Scientist: A histidine sits among the leucines and alanines of this site, on a DinB-like domain-containing protein from unclassified Chloroflexota. The sequence shown may be just one domain of it.

The target is: MPNPLVQALIAHFDSVFEGPNGDYPAVLEALSGISVTQALWKPLPKQNSIWQIVEHLIASKEWQIDMLKQGQAASPVWTDHSGDEIEWQAALGQLRDAHHRLKLALAQVSEDELLTIPVAEWNRTLLELILSSGPAHEAHHAGQIDYLKGLQAK

The starting minibinder, 93 residues long, is: MSRETLKRFALAALRVLVYEFSPSGGPSEEEDEALEKIVEFLIDITETSDIDEDSFVKIARKEIDENFPDLADNPFGVSIIKTIYAAMKLSRR

How do they meet?

Colleague: Every structure and every effect on binding here comes from computation rather than measurement. The binder's helix 1 lies against target Leu5, Leu127 and Leu131, with polar links to Glu128 and Ser132. Helix 4 covers that histidine, target His12, and reaches Asp23 and Tyr24.

Scientist: The first design combines F9I and R15A in helix 1. Binder Phe9 rests on target Leu5, Leu9 and Leu127, and Arg15 forms a salt bridge with target Glu128. What happens?

Colleague: Predicted binding is far weaker than at the start. No reliable bound arrangement emerges, so there are no new contacts to read. Shrinking a hydrophobic side chain and removing a charge pair could both hurt, but their effects can't be separated.

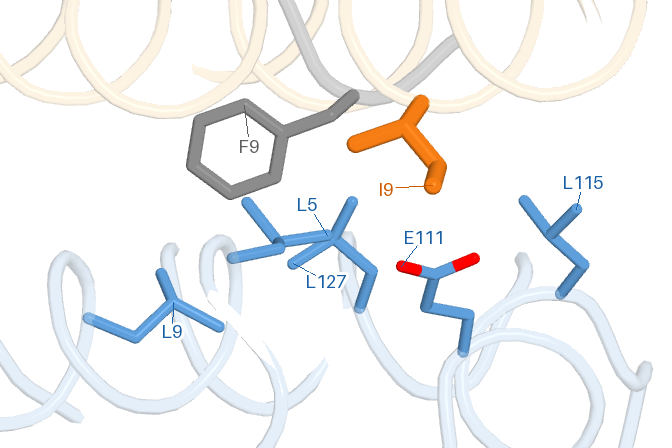
F9I is shown with the old side chain gray, the new one orange, and target Leu5, Leu9 and Leu127 among the blue residues. Throughout, dashed lines are the polar contacts of just the one model drawn; the text follows the consensus of the predictions, so the two can differ.

Scientist: What about M1W? Binder Met1, in the opening loop, touches target Pro4 and Leu5.

Colleague: It is predicted to impair binding. Tryptophan keeps target Leu5 and hydrogen-bonds to Glu111 but leaves Pro4, and binder Lys82 loses its salt bridge to target Asp23. The bulky ring may shift how the binder sits.

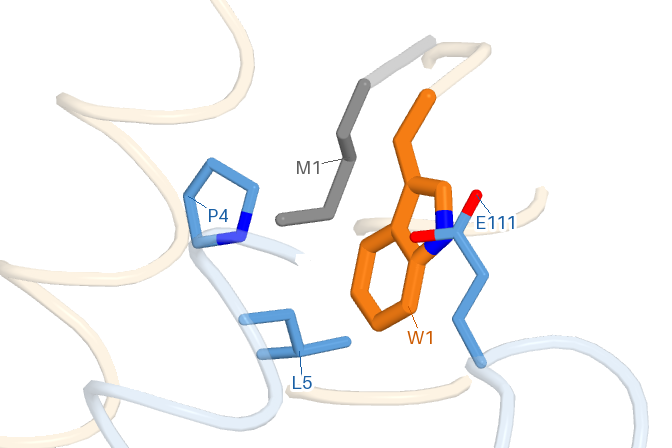
M1W is shown beside target Pro4, Leu5 and Glu111.

Scientist: And R8K, where the helix 1 arginine leans on target Leu115?

Colleague: Predicted affinity is about the same, so the starting design remains the running best. Lysine also reaches Leu115, presumably because both side chains have a long hydrocarbon stem.

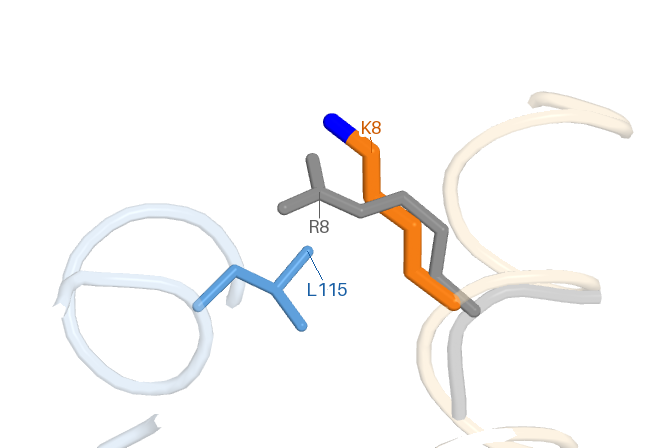
R8K is shown next to target Leu115.

Scientist: Ala13, also in helix 1, only grazes target Leu131. How does A13L fare?

Colleague: It is predicted to improve binding greatly, and this design becomes the running best. Leucine settles against Leu131, probably filling hydrophobic space that alanine leaves empty. Nearby contacts rearrange: binder Arg15 now also lies against target Glu128, while binder Phe9 loses target Leu9.

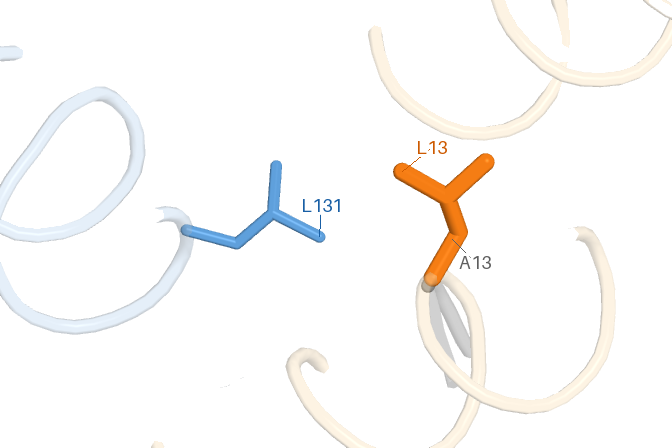
A13L is shown with target Leu131.

Scientist: With Leu13 carried forward, take R15Y and L90M. Binder Arg15 pairs with target Glu128, and Leu90 in helix 4 meets target Pro4 and Gln7.

Colleague: The pair is computed to be strongly unfavorable. Methionine keeps both partners, but tyrosine finds no stable contact, and binder Arg8 loses a hydrogen bond to the backbone of target Leu115. The missing salt bridge is a plausible cause, though neither mutation is tested alone.

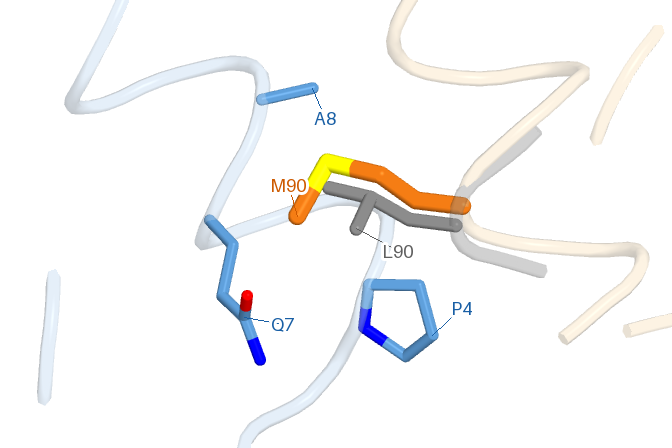
L90M is shown near target Pro4, Gln7 and Ala8.

Scientist: What does A12G do? That helix 1 alanine sits against target Leu127.

Colleague: Predicted binding is stronger, and Gly12 joins Leu13 in the running best. Glycine only brushes target Leu127 and Glu128, so the contacts don't explain the gain. It usually destabilizes helices, but losing the methyl group might ease a tight fit here.

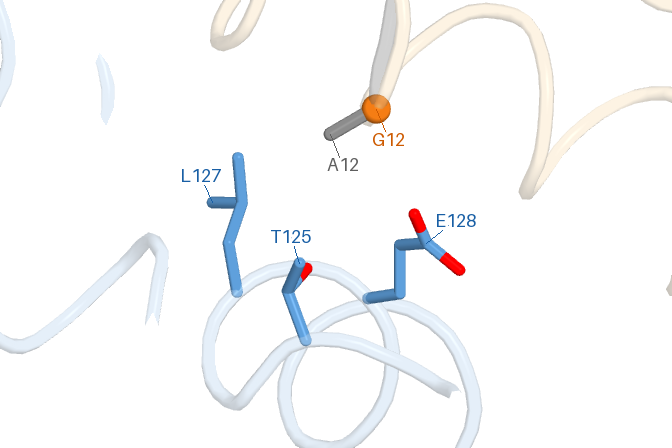
A12G is shown facing target Thr125, Leu127 and Glu128.

Scientist: Binder Met1 now touches just target Leu5. What about M1L?

Colleague: Predicted binding hardly changes, and methionine stays. Leucine makes the same contact, suggesting that either moderately sized hydrophobic side chain serves.

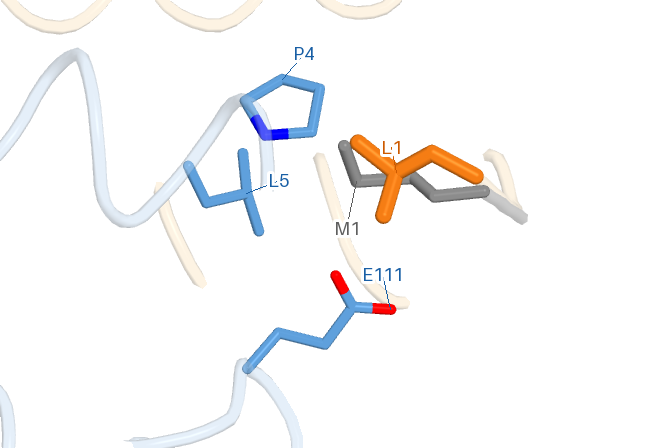
M1L is shown with target Pro4, Leu5 and Glu111.

Scientist: Then E20T. Glu20 in helix 1 hydrogen-bonds to target Ser132 and lies against it and Ala136.

Colleague: Predicted affinity is lower. Threonine retains target Ala136 but loses Ser132, and binder Arg15 sits less snugly on target Glu128. Threonine can form hydrogen bonds, but is probably too short to make this one.

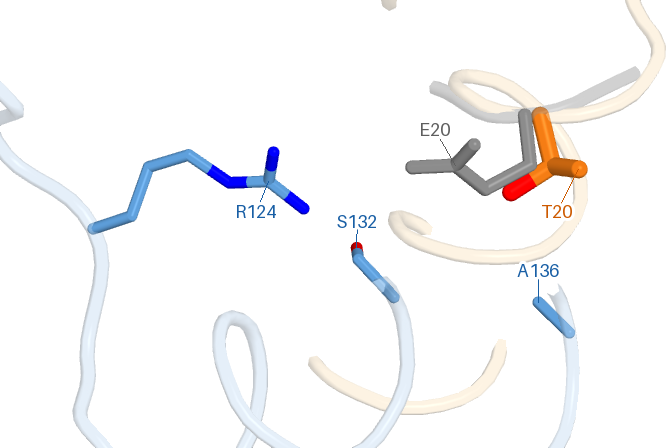
E20T is shown near target Arg124, Ser132 and Ala136.

Scientist: How about L13I, at the binder leucine resting on target Leu131?

Colleague: That mutation is computed to be unfavorable. Isoleucine still meets Leu131, though binder Thr83 loses target Ala8. Since leucine outperforms both alanine and its own isomer, shape seems to matter along with size. Branching next to the backbone may suit this helix less well.

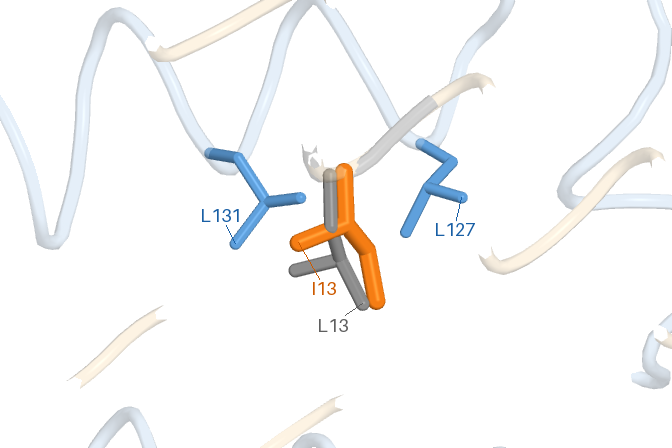
L13I is shown beside target Leu127 and Leu131.

Scientist: Another design pairs R15Y with A87R. Binder Arg15 bridges to target Glu128, while Ala87 in helix 4 scarcely reaches target Leu5 and Ala8.

Colleague: Together they are predicted to impair binding severely, and the binder can't be placed with confidence. The mutations remove a charge pair and put a large charged group beside nonpolar residues, and either could be costly. Both designs with Tyr15 fare badly, but each carries a second mutation.

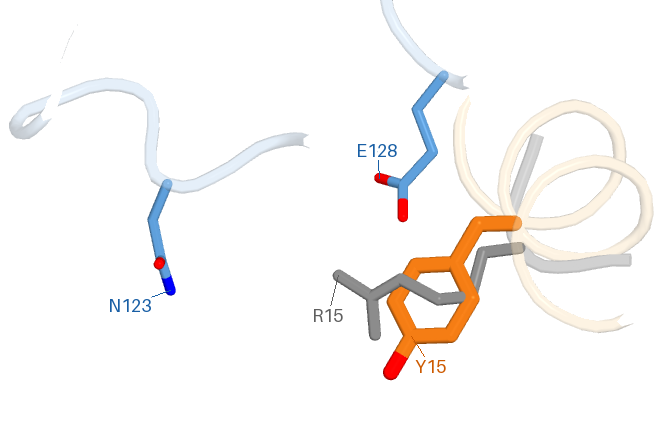
R15Y is shown laid onto the earlier design's pose, near target Asn123 and Glu128.

Scientist: Tyr19 in helix 1 lies against target Arg124. What follows from Y19L?

Colleague: Predicted affinity is essentially level, so the running best keeps tyrosine. Leucine only skims target Arg124 and Ser132, which suggests that the ring's contact contributes little.

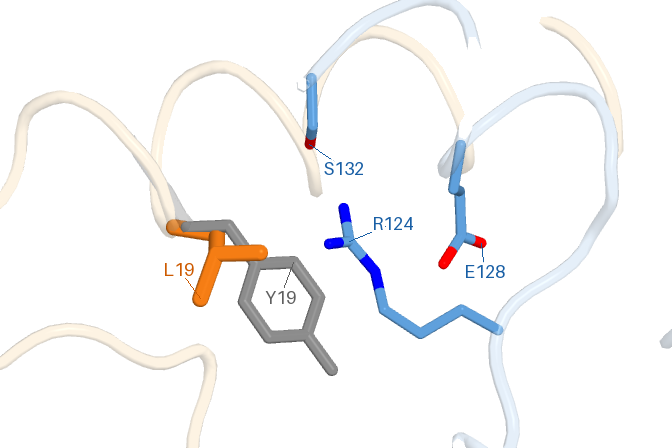
Y19L is shown with target Arg124, Glu128 and Ser132.

Scientist: Now F9Y with I80H. Binder Phe9 contacts target Leu5 and Leu127, and Ile80 in helix 4 lightly touches target His12.

Colleague: Predicted binding is much weaker, with no dependable model of the complex. Both mutations add polar groups where the side chains were hydrophobic, and this design alone can't apportion the loss.

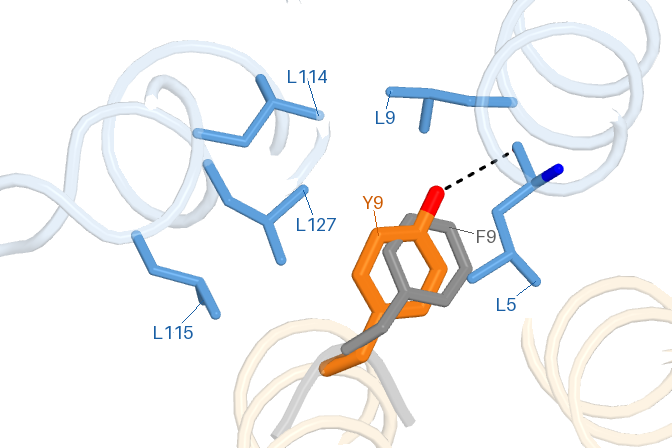
F9Y is shown among target Leu5, Leu9, Leu114, Leu115 and Leu127.

Scientist: And F9Y by itself, changing just that ring between target Leu5 and Leu127?

Colleague: It too is computed to be highly unfavorable, again without a trustworthy placement. One added hydroxyl is enough, probably because it is crowded or buried among leucines whose side chains can't hydrogen-bond to it.

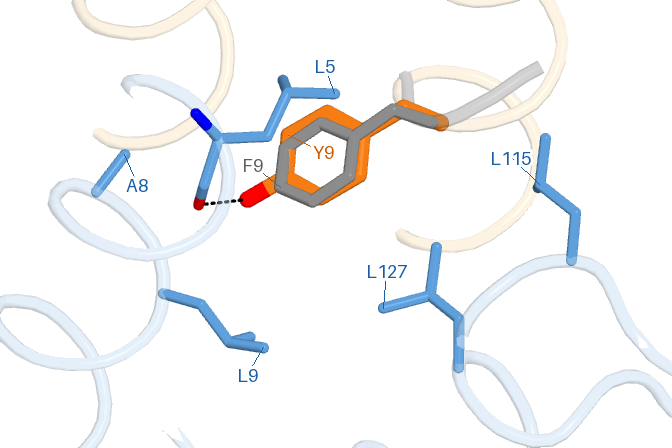
F9Y is shown with target Leu5, Ala8, Leu9, Leu115 and Leu127.

Scientist: What about A86L and L90Y in helix 4? Ala86 makes marginal contact with target Ala8, and Leu90 rests on target Pro4.

Colleague: Predicted binding is about unchanged, and neither is kept. Leu86 meets target Ala8, while Tyr90 spreads over target Pro4, Gln7 and Ala8. The extra contact brings no clear benefit, for reasons the contacts don't reveal.

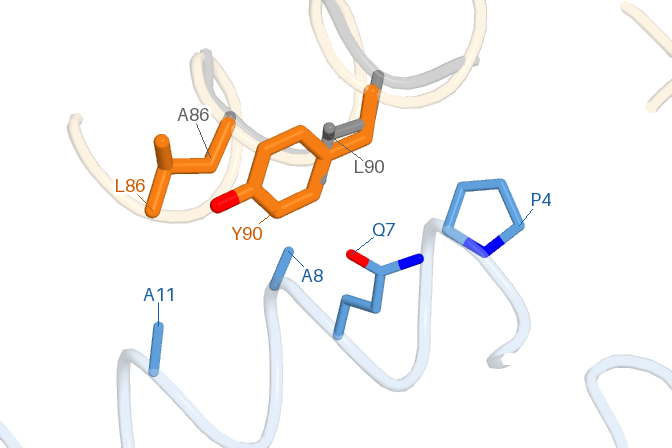
L90Y and A86L are shown beside target Pro4, Gln7, Ala8 and Ala11.

Scientist: Suppose A86L comes with F76Y instead. Binder Ala86 grazes target Ala8, and Phe76, also in helix 4, sits against target His12, Pro135, Ala136 and Ala139.

Colleague: Predicted affinity is higher, making this the running best. Tyr76 keeps those partners, adds target Val16 and hydrogen-bonds to His12, while Leu86 meets target Ala8. Binder Ser79 gains a backbone hydrogen bond to His12, and binder Ile80 closes against it too. The new hydroxyl may help because it finds a polar partner, but neither mutation is tested alone, so the gain belongs to the pair.

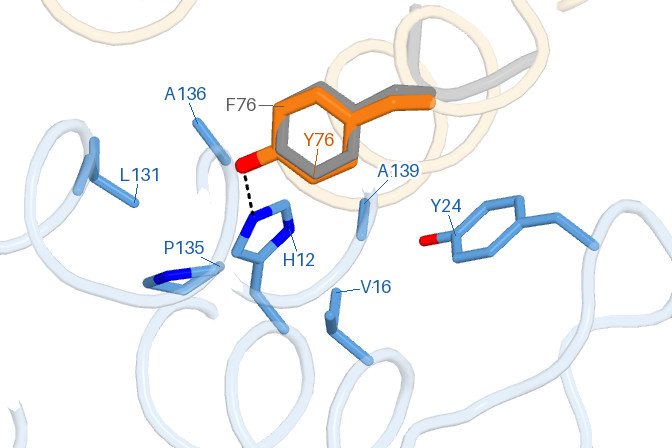
F76Y is shown with target residues including His12, Val16, Pro135, Ala136 and Ala139.

Scientist: Which design is best overall?

Colleague: The one carrying A12G, A13L, F76Y and A86L. Its predicted binding is far stronger than the starting design's, and its interface is modelled with confidence.

Its sequence is: MSRETLKRFALGLLRVLVYEFSPSGGPSEEEDEALEKIVEFLIDITETSDIDEDSFVKIARKEIDENFPDLADNPYGVSIIKTIYLAMKLSRR

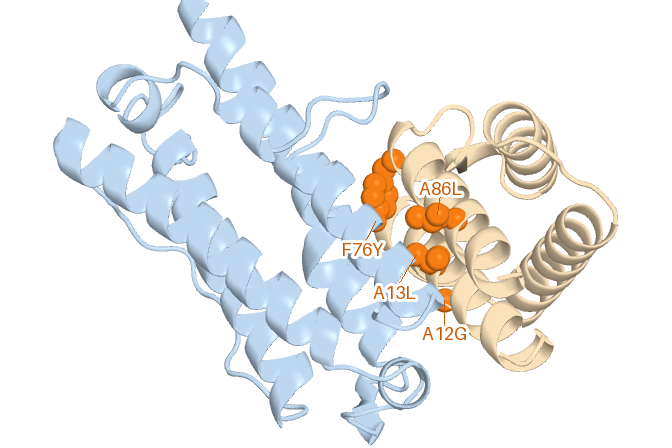
The whole final complex is shown with the target pale blue, the binder pale orange and the side chains that differ from the start as orange spheres.

Scientist: So what does this target want from a binder?

Colleague: On helix 1, the predictions favor a closely fitted hydrophobic face: phenylalanine at 9 against target Leu5 and Leu127, leucine at 13 against target Leu131, and glycine over alanine at 12. Long polar side chains border it, with glutamate at 20 reaching target Ser132 and, less certainly, arginine at 15 pairing with target Glu128.

On helix 4, they favor tyrosine at 76 together with leucine at 86. Binder Tyr76, Ser79 and Thr83 surround target His12 with hydrogen bonds, and binder Lys82 pairs with target Asp23, though positions 79, 82 and 83 go untested.

Binder positions 1 and 19 tolerate leucine, and 8 tolerates lysine. The predictions disfavor tyrosine at 9, alanine or isoleucine at 13, threonine at 20, tryptophan at 1, and every tested combination that removes Arg15.